Client: A phenylalanine stands out in one loop of this site, with a glycine and a valine just before it and arginines on the neighbouring helix. The target is acylphosphatase from Sorangium cellulosum: MGLKQVQLFVRGRVQGVFFRASTQREAKRLGLTGWVKNRSDGSVEVLAEGEEDELKELIAWANRGPSAARVERVDVRWRGFSGDFFDFRITD

The starting design is a 66-residue minibinder: QSLVESPEFREMLYELLEDELARVPGEPSNRELAEAAEAFLEQEDEGDDDDRAQMRAAIEYLRSQQ

The two are predicted to dock like this:
């Protein structure tokens, strides 16, 4: 248990399906901070911080995505908590 | 191709707009979905221009089906 940071790279048919808005909504429900963005390679990148259990829930959600998405893979990088984020934002 | 016309997109709208649709009993009409989507855009004024544009296209589509 404890505060962590996770970086996700979500691959598949994941852009243009409200993945970022859906991630923001889910992260806020879980009390997580950080950001989500579209990458030029077609993936969605997420950086999230908070309680490890809630981060695991976000990862599980990201493997499903919104109903219009087709998630093929989520690459997960666990990192130490930074304390640098105070909201969960969509960025470019 | 029109993603906004697909049943998967409509289902995604139900998921995304859960709070805005909380007072709608049963399955929302196209008008009710469009109103919920408009309310979502007003609350989520920070966001990706592409997603917001797609939500506006969805609203126009839903209103055209009345």
């Amino acid at each position: 248990m404890g505060l962590k940071q996770v970086q996700l790279f979500v691959r598949g048919r994941v852009q243009g399906v409200f993945f970022r808005a859906s991630t923001q909504r889910e992260a806020k429900r879980l009390g997580l901070t950080g950001w989500v963005k579209n990458r030029s390679d077609g993936s969605v990148e997420v950086l999230a911080e908070g309680e490890e259990d809630e981060l695991k829930e976000l990862i599980a959600w990201a493997n499903r995505g919104p109903s219009a998405a087709r998630v093929e893979r989520v690459d997960v990088r666990w990192r130490g908590f930074s304390g640098d984020f105070f909201d969960f934002r969509i960025t470019d | 191709q029109s993603l906004v016309e697909s049943p998967e997109f409509r289902e995604m709208l139900y998921e995304l707009l859960e709070d805005e649709l909380a007072r709608v009993p049963g399955e929302p009409s196209n008008r009710e979905l469009a109103e919920a989507a408009e309310a979502f855009l007003e609350q989520e004024d920070e966001g990706d221009d592409d997603d917001r544009a797609q939500m506006r296209a969805a609203i126009e589509y839903l209103r055209s089906q009345q």

Consultant: Every structure and binding effect we discuss is computed, and none is measured.

Client: How would binding shift if the binder took on D50L?

Consultant: It would probably strengthen. The starting design has no reliable predicted placement, whereas the mutant docks with L50, in its third helix, against target Q15 and G16. Leucine plausibly lies against this loop more easily than a charged aspartate. D50L is carried forward.

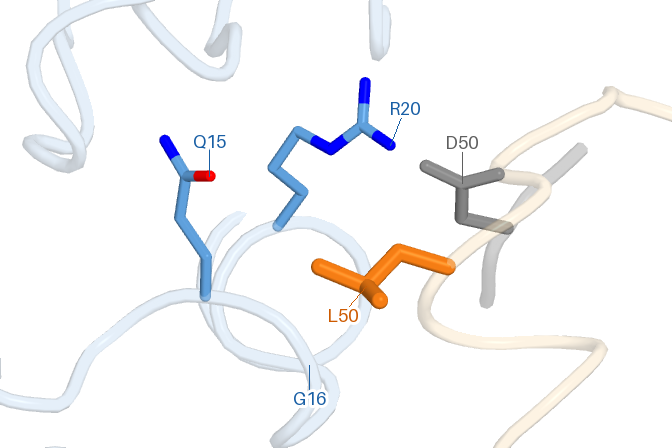
D50L beside target Q15, G16 and R20, with the old side chain gray, the new one orange and target residues blue. Only one of the repeated predictions is pictured each time, with dashes for its possible hydrogen bonds; some don't hold up in repeat predictions, and the text doesn't count them.

Client: True or false: adding E35D+Q54N+E60A would boost affinity.

Consultant: True, predicted affinity rises sharply. In the binder's third helix, Q54 rests against target G16, while the shorter N54 hydrogen-bonds to its backbone. Binder positions 35 and 60 make no lasting contact. Elsewhere, binder E18 gains a salt bridge to target R25, binder D49 replaces D48 in pairing with target R20, and binder D51 meets target G16. The hydrogen bond may help, but the mutations share the credit, and all three stay.

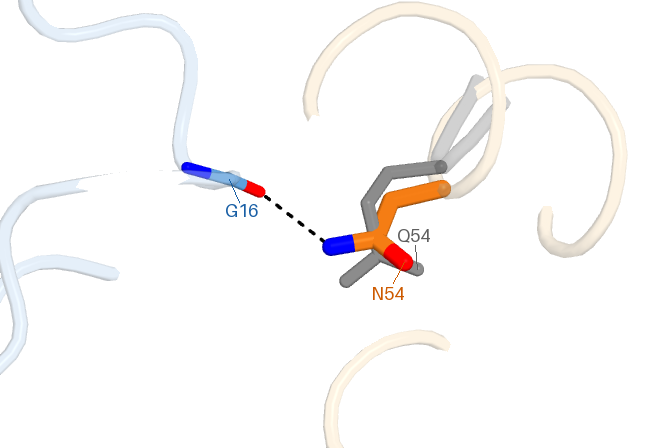
Q54N beside target G16.

Client: Judge the F40L+L50T mutant: does binding drop?

Consultant: Yes, it is predicted to drop. F40, in the binder's second helix, lies against target F18, and leucine loses that contact. Threonine at binder position 50 keeps target G16 but gives up Q15. Either loss of packing could be responsible.

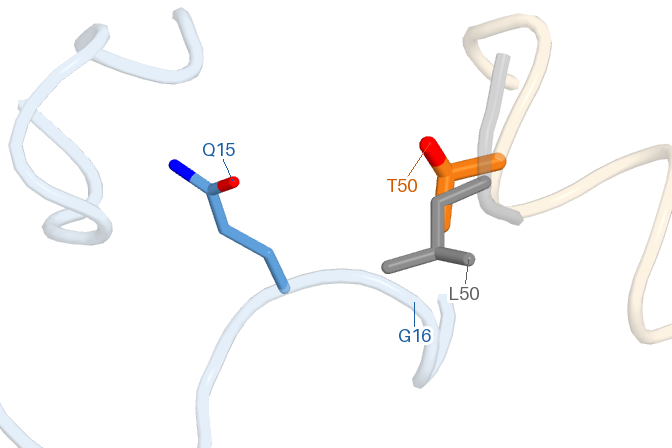
L50T with target Q15 and G16.

Client: What would Y14E+R23G+E27R do to binding?

Consultant: It would probably not shift. These positions, in the binder's first helix and the following loop, have no stable target contact before or after. Binder M12, E15 and E18 lose links to target P66, S67 and R25 respectively, with no evident cost. The best design so far stands.

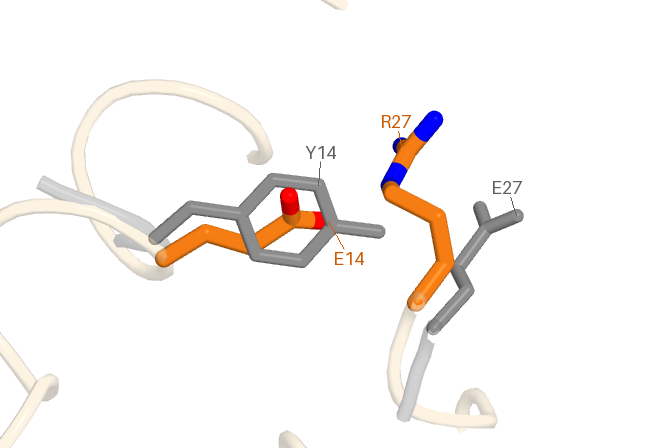
Y14E and E27R, with no target residue near enough to draw.

Client: True or false: E11G+E18L would raise affinity.

Consultant: False; predicted affinity goes down. E11, in the binder's first helix, leans on target S67, which glycine only grazes, and binder E15 loses its hydrogen bond to that serine's backbone. Leucine at binder loop position 18 cannot keep the salt bridge to target R25. Glycine may loosen the helix, but the two effects are not separated.

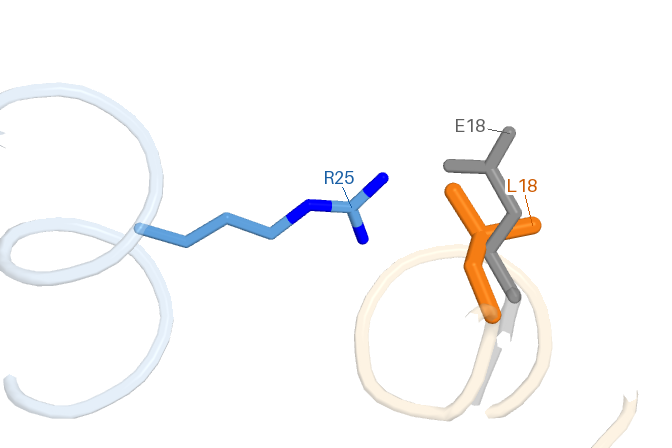
E18L near target R25.

Client: Judge E18Q+E27S: does binding fall?

Consultant: No, it is expected to hold steady. Binder Q18 hardly reaches target R25, but binder D19 picks up the salt bridge, perhaps compensating. Binder position 27 stays out of contact. So the binder's E18 looks replaceable, though neither mutation is kept.

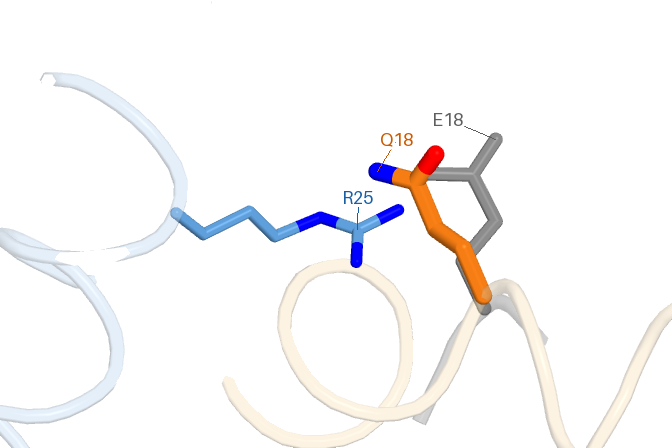
E18Q near target R25.

Client: How would binding respond to L16G+E18D?

Consultant: It would likely weaken greatly. L16, in the binder's first helix, nestles against target F18 and forms a backbone hydrogen bond with target R25. Glycine merely brushes that arginine, and binder D18 has no stable contact. Binder E15 also loses its bond to target S67, although binder F9 gains target A68. I suspect the missing leucine, since it covers an aromatic ring.

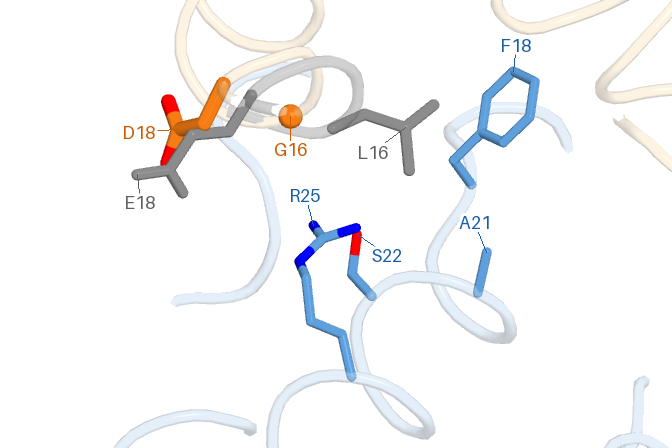
L16G and E18D with target F18, A21, S22 and R25.

Client: True or false: E8Y+M12Q would improve affinity.

Consultant: False; computed affinity falls steeply, and the mutant cannot be placed reliably. In the best design so far, first-helix M12 sits among target V17, F18, P66 and A68, while binder E8 only skims target S67 and A68. A polar amide probably suits that greasy patch poorly, though the bulky tyrosine may contribute.

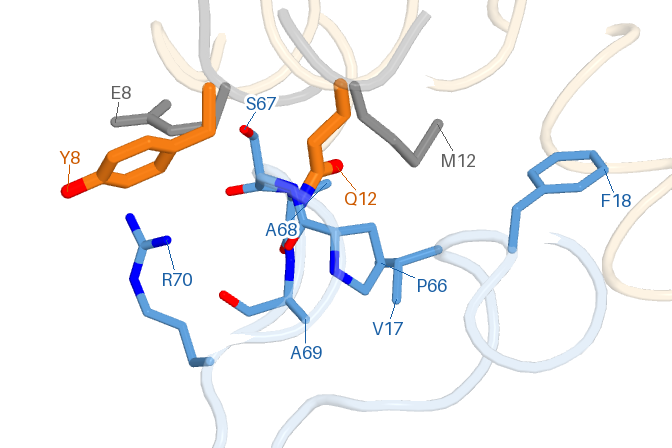
M12Q and E8Y laid onto the earlier design's pose, with target V17, F18 and P66 through R70.

Client: Your verdict on E18M+R52Q+M55R: does binding drop?

Consultant: Yes, heavily in the prediction, with no trustworthy bound arrangement left. Beforehand, binder E18 pairs with target R25, and in the third helix M55 presses on target F18 while binder R52 scarcely meets it. Putting a charge in place of methionine beside that ring is a plausible cause, but it is not isolated.

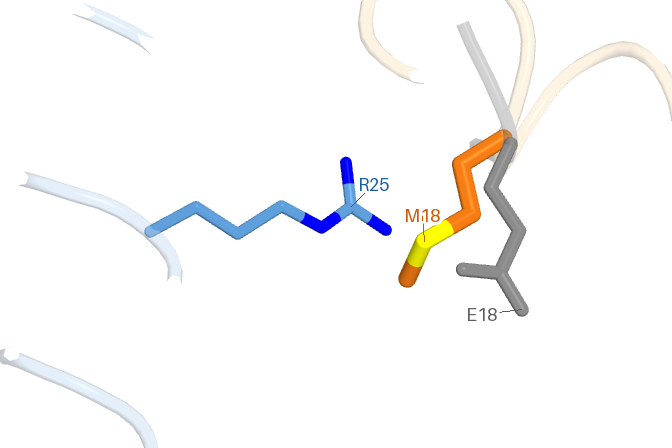
E18M laid onto the earlier design's pose, near target R25.

Client: How would binding change with E8S+D49W+L50S?

Consultant: It would likely weaken a great deal. In the binder's third helix, W49 forfeits the salt bridge to target R20, and S50 trades leucine's packing for glancing contact with target G16, R20 and N38. Binder position 8 stays peripheral. Both mutants with a small polar residue replacing L50 fare worse, hinting at a hydrophobic preference, though both carry other mutations.

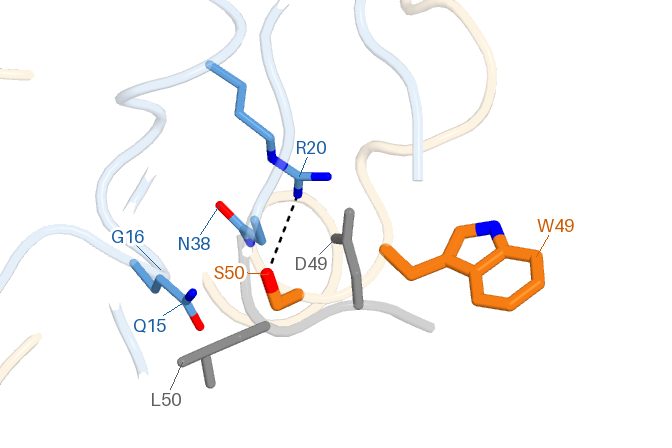
L50S and D49W with target Q15, G16, R20 and N38.

Client: True or false: R23G alone would boost affinity.

Consultant: False; modelled affinity stays level. This binder loop position has no lasting target contact as either residue, and binder M12 slips off target P66 without apparent penalty. The mutation is not retained.

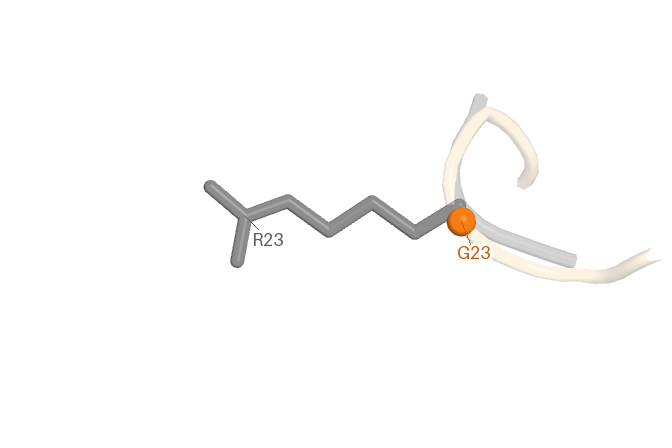
R23G, with no target residue close enough to show.

Client: Judge the E18P+E44S mutant: does binding decline?

Consultant: No, predicted binding climbs substantially, making this the best design so far. Neither new loop residue holds the target, and binder position 18 gives up target R25. Instead, binder E46 pairs with that arginine, while binder F9 and E15 settle against target A68 and S67 respectively. Binder D49 and D51 lose salt bridges to target R20. Proline restricts the backbone and may reposition the first helix, but E44S could matter as much.

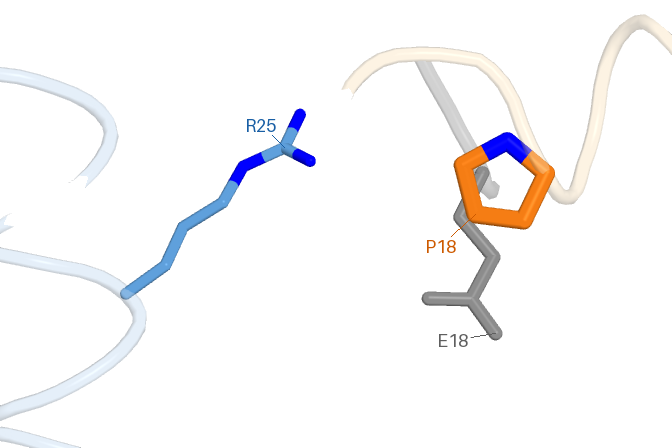
E18P near target R25.

Client: How would binding shift if that design took on M12G?

Consultant: It would likely weaken severely. The methionine's packing against target V17, F18, P66 and A68 gives way to faint contact with S67 and A68, and binder D48 stops resting on target R20. This single mutation shows that M12 matters, probably by filling the hydrophobic patch, although glycine may also destabilize the helix.

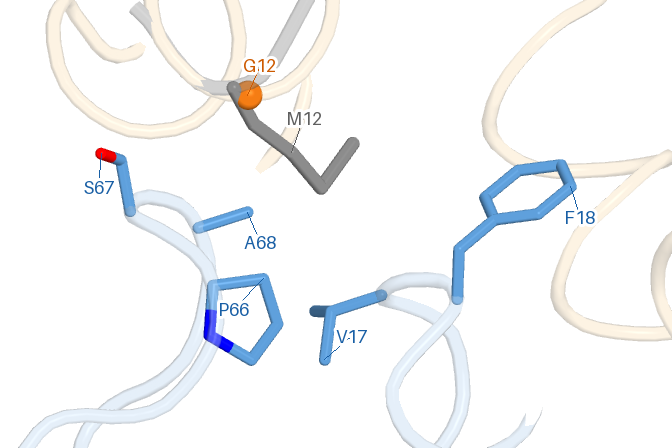
M12G with target V17, F18, P66, S67 and A68.

Client: True or false: N54S would increase affinity.

Consultant: False; expected affinity goes far down. Serine still hydrogen-bonds to the backbone of target G16, and binder L50 even gains contact with target Q15. The contacts do not explain this result.

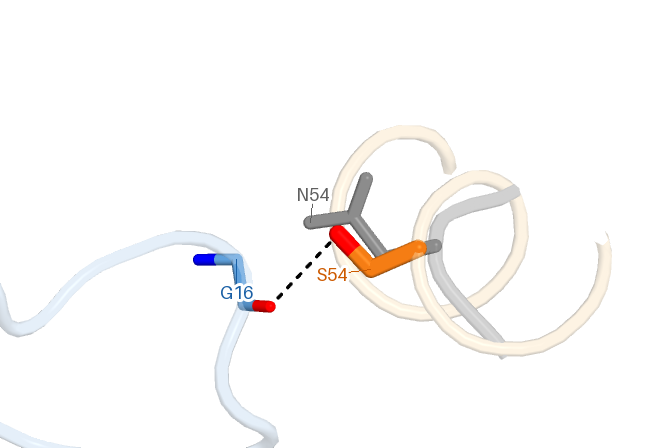
N54S beside target G16.

Client: Assess L16V: does binding drop?

Consultant: Yes, the predicted drop is large. Valine still meets target F18, but the backbone hydrogen bond with target R25 disappears, and binder M12 loses target P66. Valine is shorter and branches nearer the backbone, so it may seat the first helix differently. Being hydrophobic is apparently not enough here.

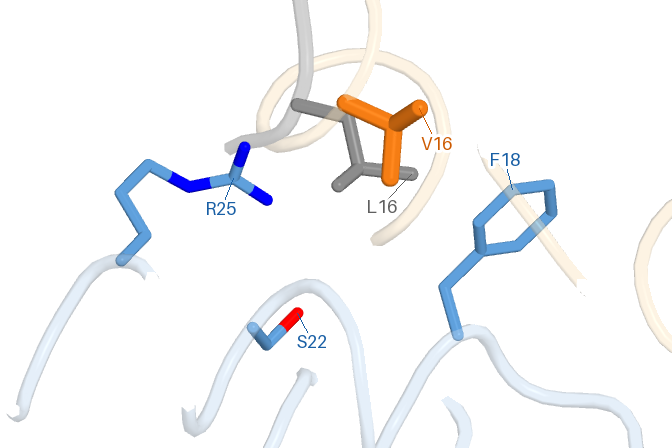
L16V with target F18, S22 and R25.

Client: Where would S6T+L16Y+Q43E take binding?

Consultant: It would probably be much weaker. Binder positions 6 and 43, in a loop and the second helix, remain out of contact. Binder Y16 only grazes target F18, and binder E15 loses both its packing on target S67 and its bond to that backbone. Tyrosine may be too bulky for leucine's place, though it is not changed alone.

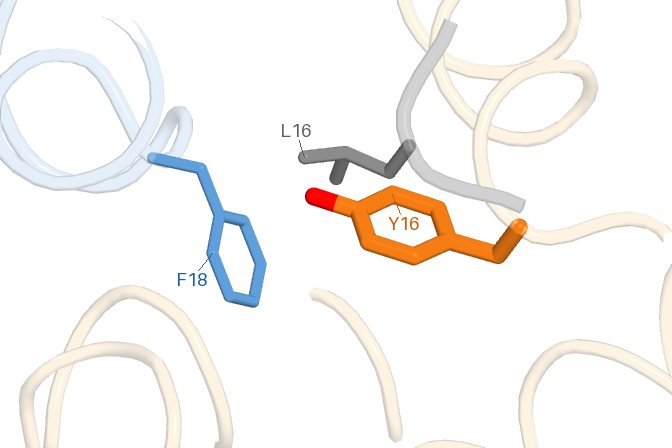
L16Y near target F18, with the old binder laid onto the new pose.

Client: True or false: M12Y+L16Y+D51M would lift affinity.

Consultant: False; predicted affinity plunges, and no dependable docking remains. Besides replacing two first-helix packing residues with larger rings, this removes the binder's third-helix D51, which hydrogen-bonds to the backbone of target G16, V17 and F18. Methionine's side chain cannot reproduce that pattern. Any of the three mutations could be to blame.

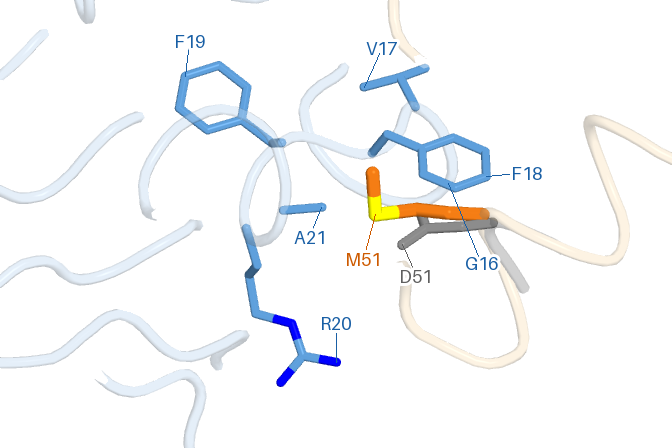
D51M laid onto the earlier design's pose, with target G16 through A21.

Client: Judge D51E: does binding fall?

Consultant: Yes, computed binding falls sharply. Glutamate still lies against target G16 and F18 and adds a salt bridge to target R20, but of the backbone bonds only that to F18 survives. Binder L3 and F9 also lose target R13 and A68 respectively. The charge is unchanged, so the extra methylene probably pushes the carboxylate out of register with the loop.

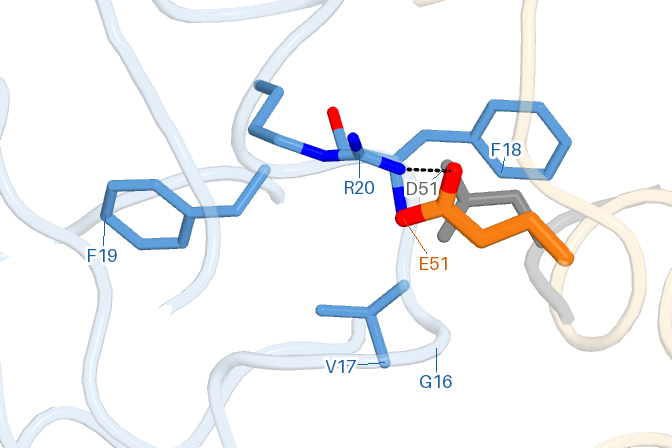
D51E with target G16, V17, F18, F19 and R20.

Client: Which design comes out best overall?

Consultant: The one carrying E18P+E35D+E44S+D50L+Q54N+E60A, which has a confidently modelled interface and is predicted to bind far better than the start: QSLVESPEFREMLYELLPDELARVPGEPSNRELADAAEAFLEQSDEGDDLDRANMRAAIAYLRSQQ

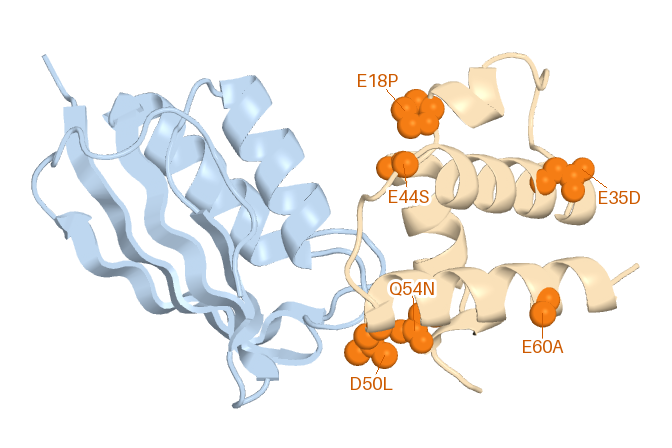
The whole final complex, with the target pale blue, the binder pale orange and side chains that differ from the start as orange spheres.

Client: So what does this target want from a binder?

Consultant: The predictions favor short polar side chains matched to the backbone of the target's G16 to F18 loop: aspartate at binder position 51 and asparagine at 54, with leucine alongside at 50. They also favor a hydrophobic collar around target F18, made of binder M12, L16, F40 and M55, with M12 extending to target V17, P66 and A68. Single mutations support the binder's M12, L16, L50, D51 and N54, while the case for F40 and M55 rests on combined ones.

Around that core, binder E11 and E15 meet target S67, and binder E46 and D48 offer acidic partners to target R25 and R20. Those arginines change partners between designs, so nearby negative charge may matter more than any particular pairing.

The predictions argue against stripping down the collar or making it polar or bulkier. Even conservative swaps deserve suspicion at the core, since L16V, D51E and N54S each keep the side chain's general character yet carry a large predicted cost.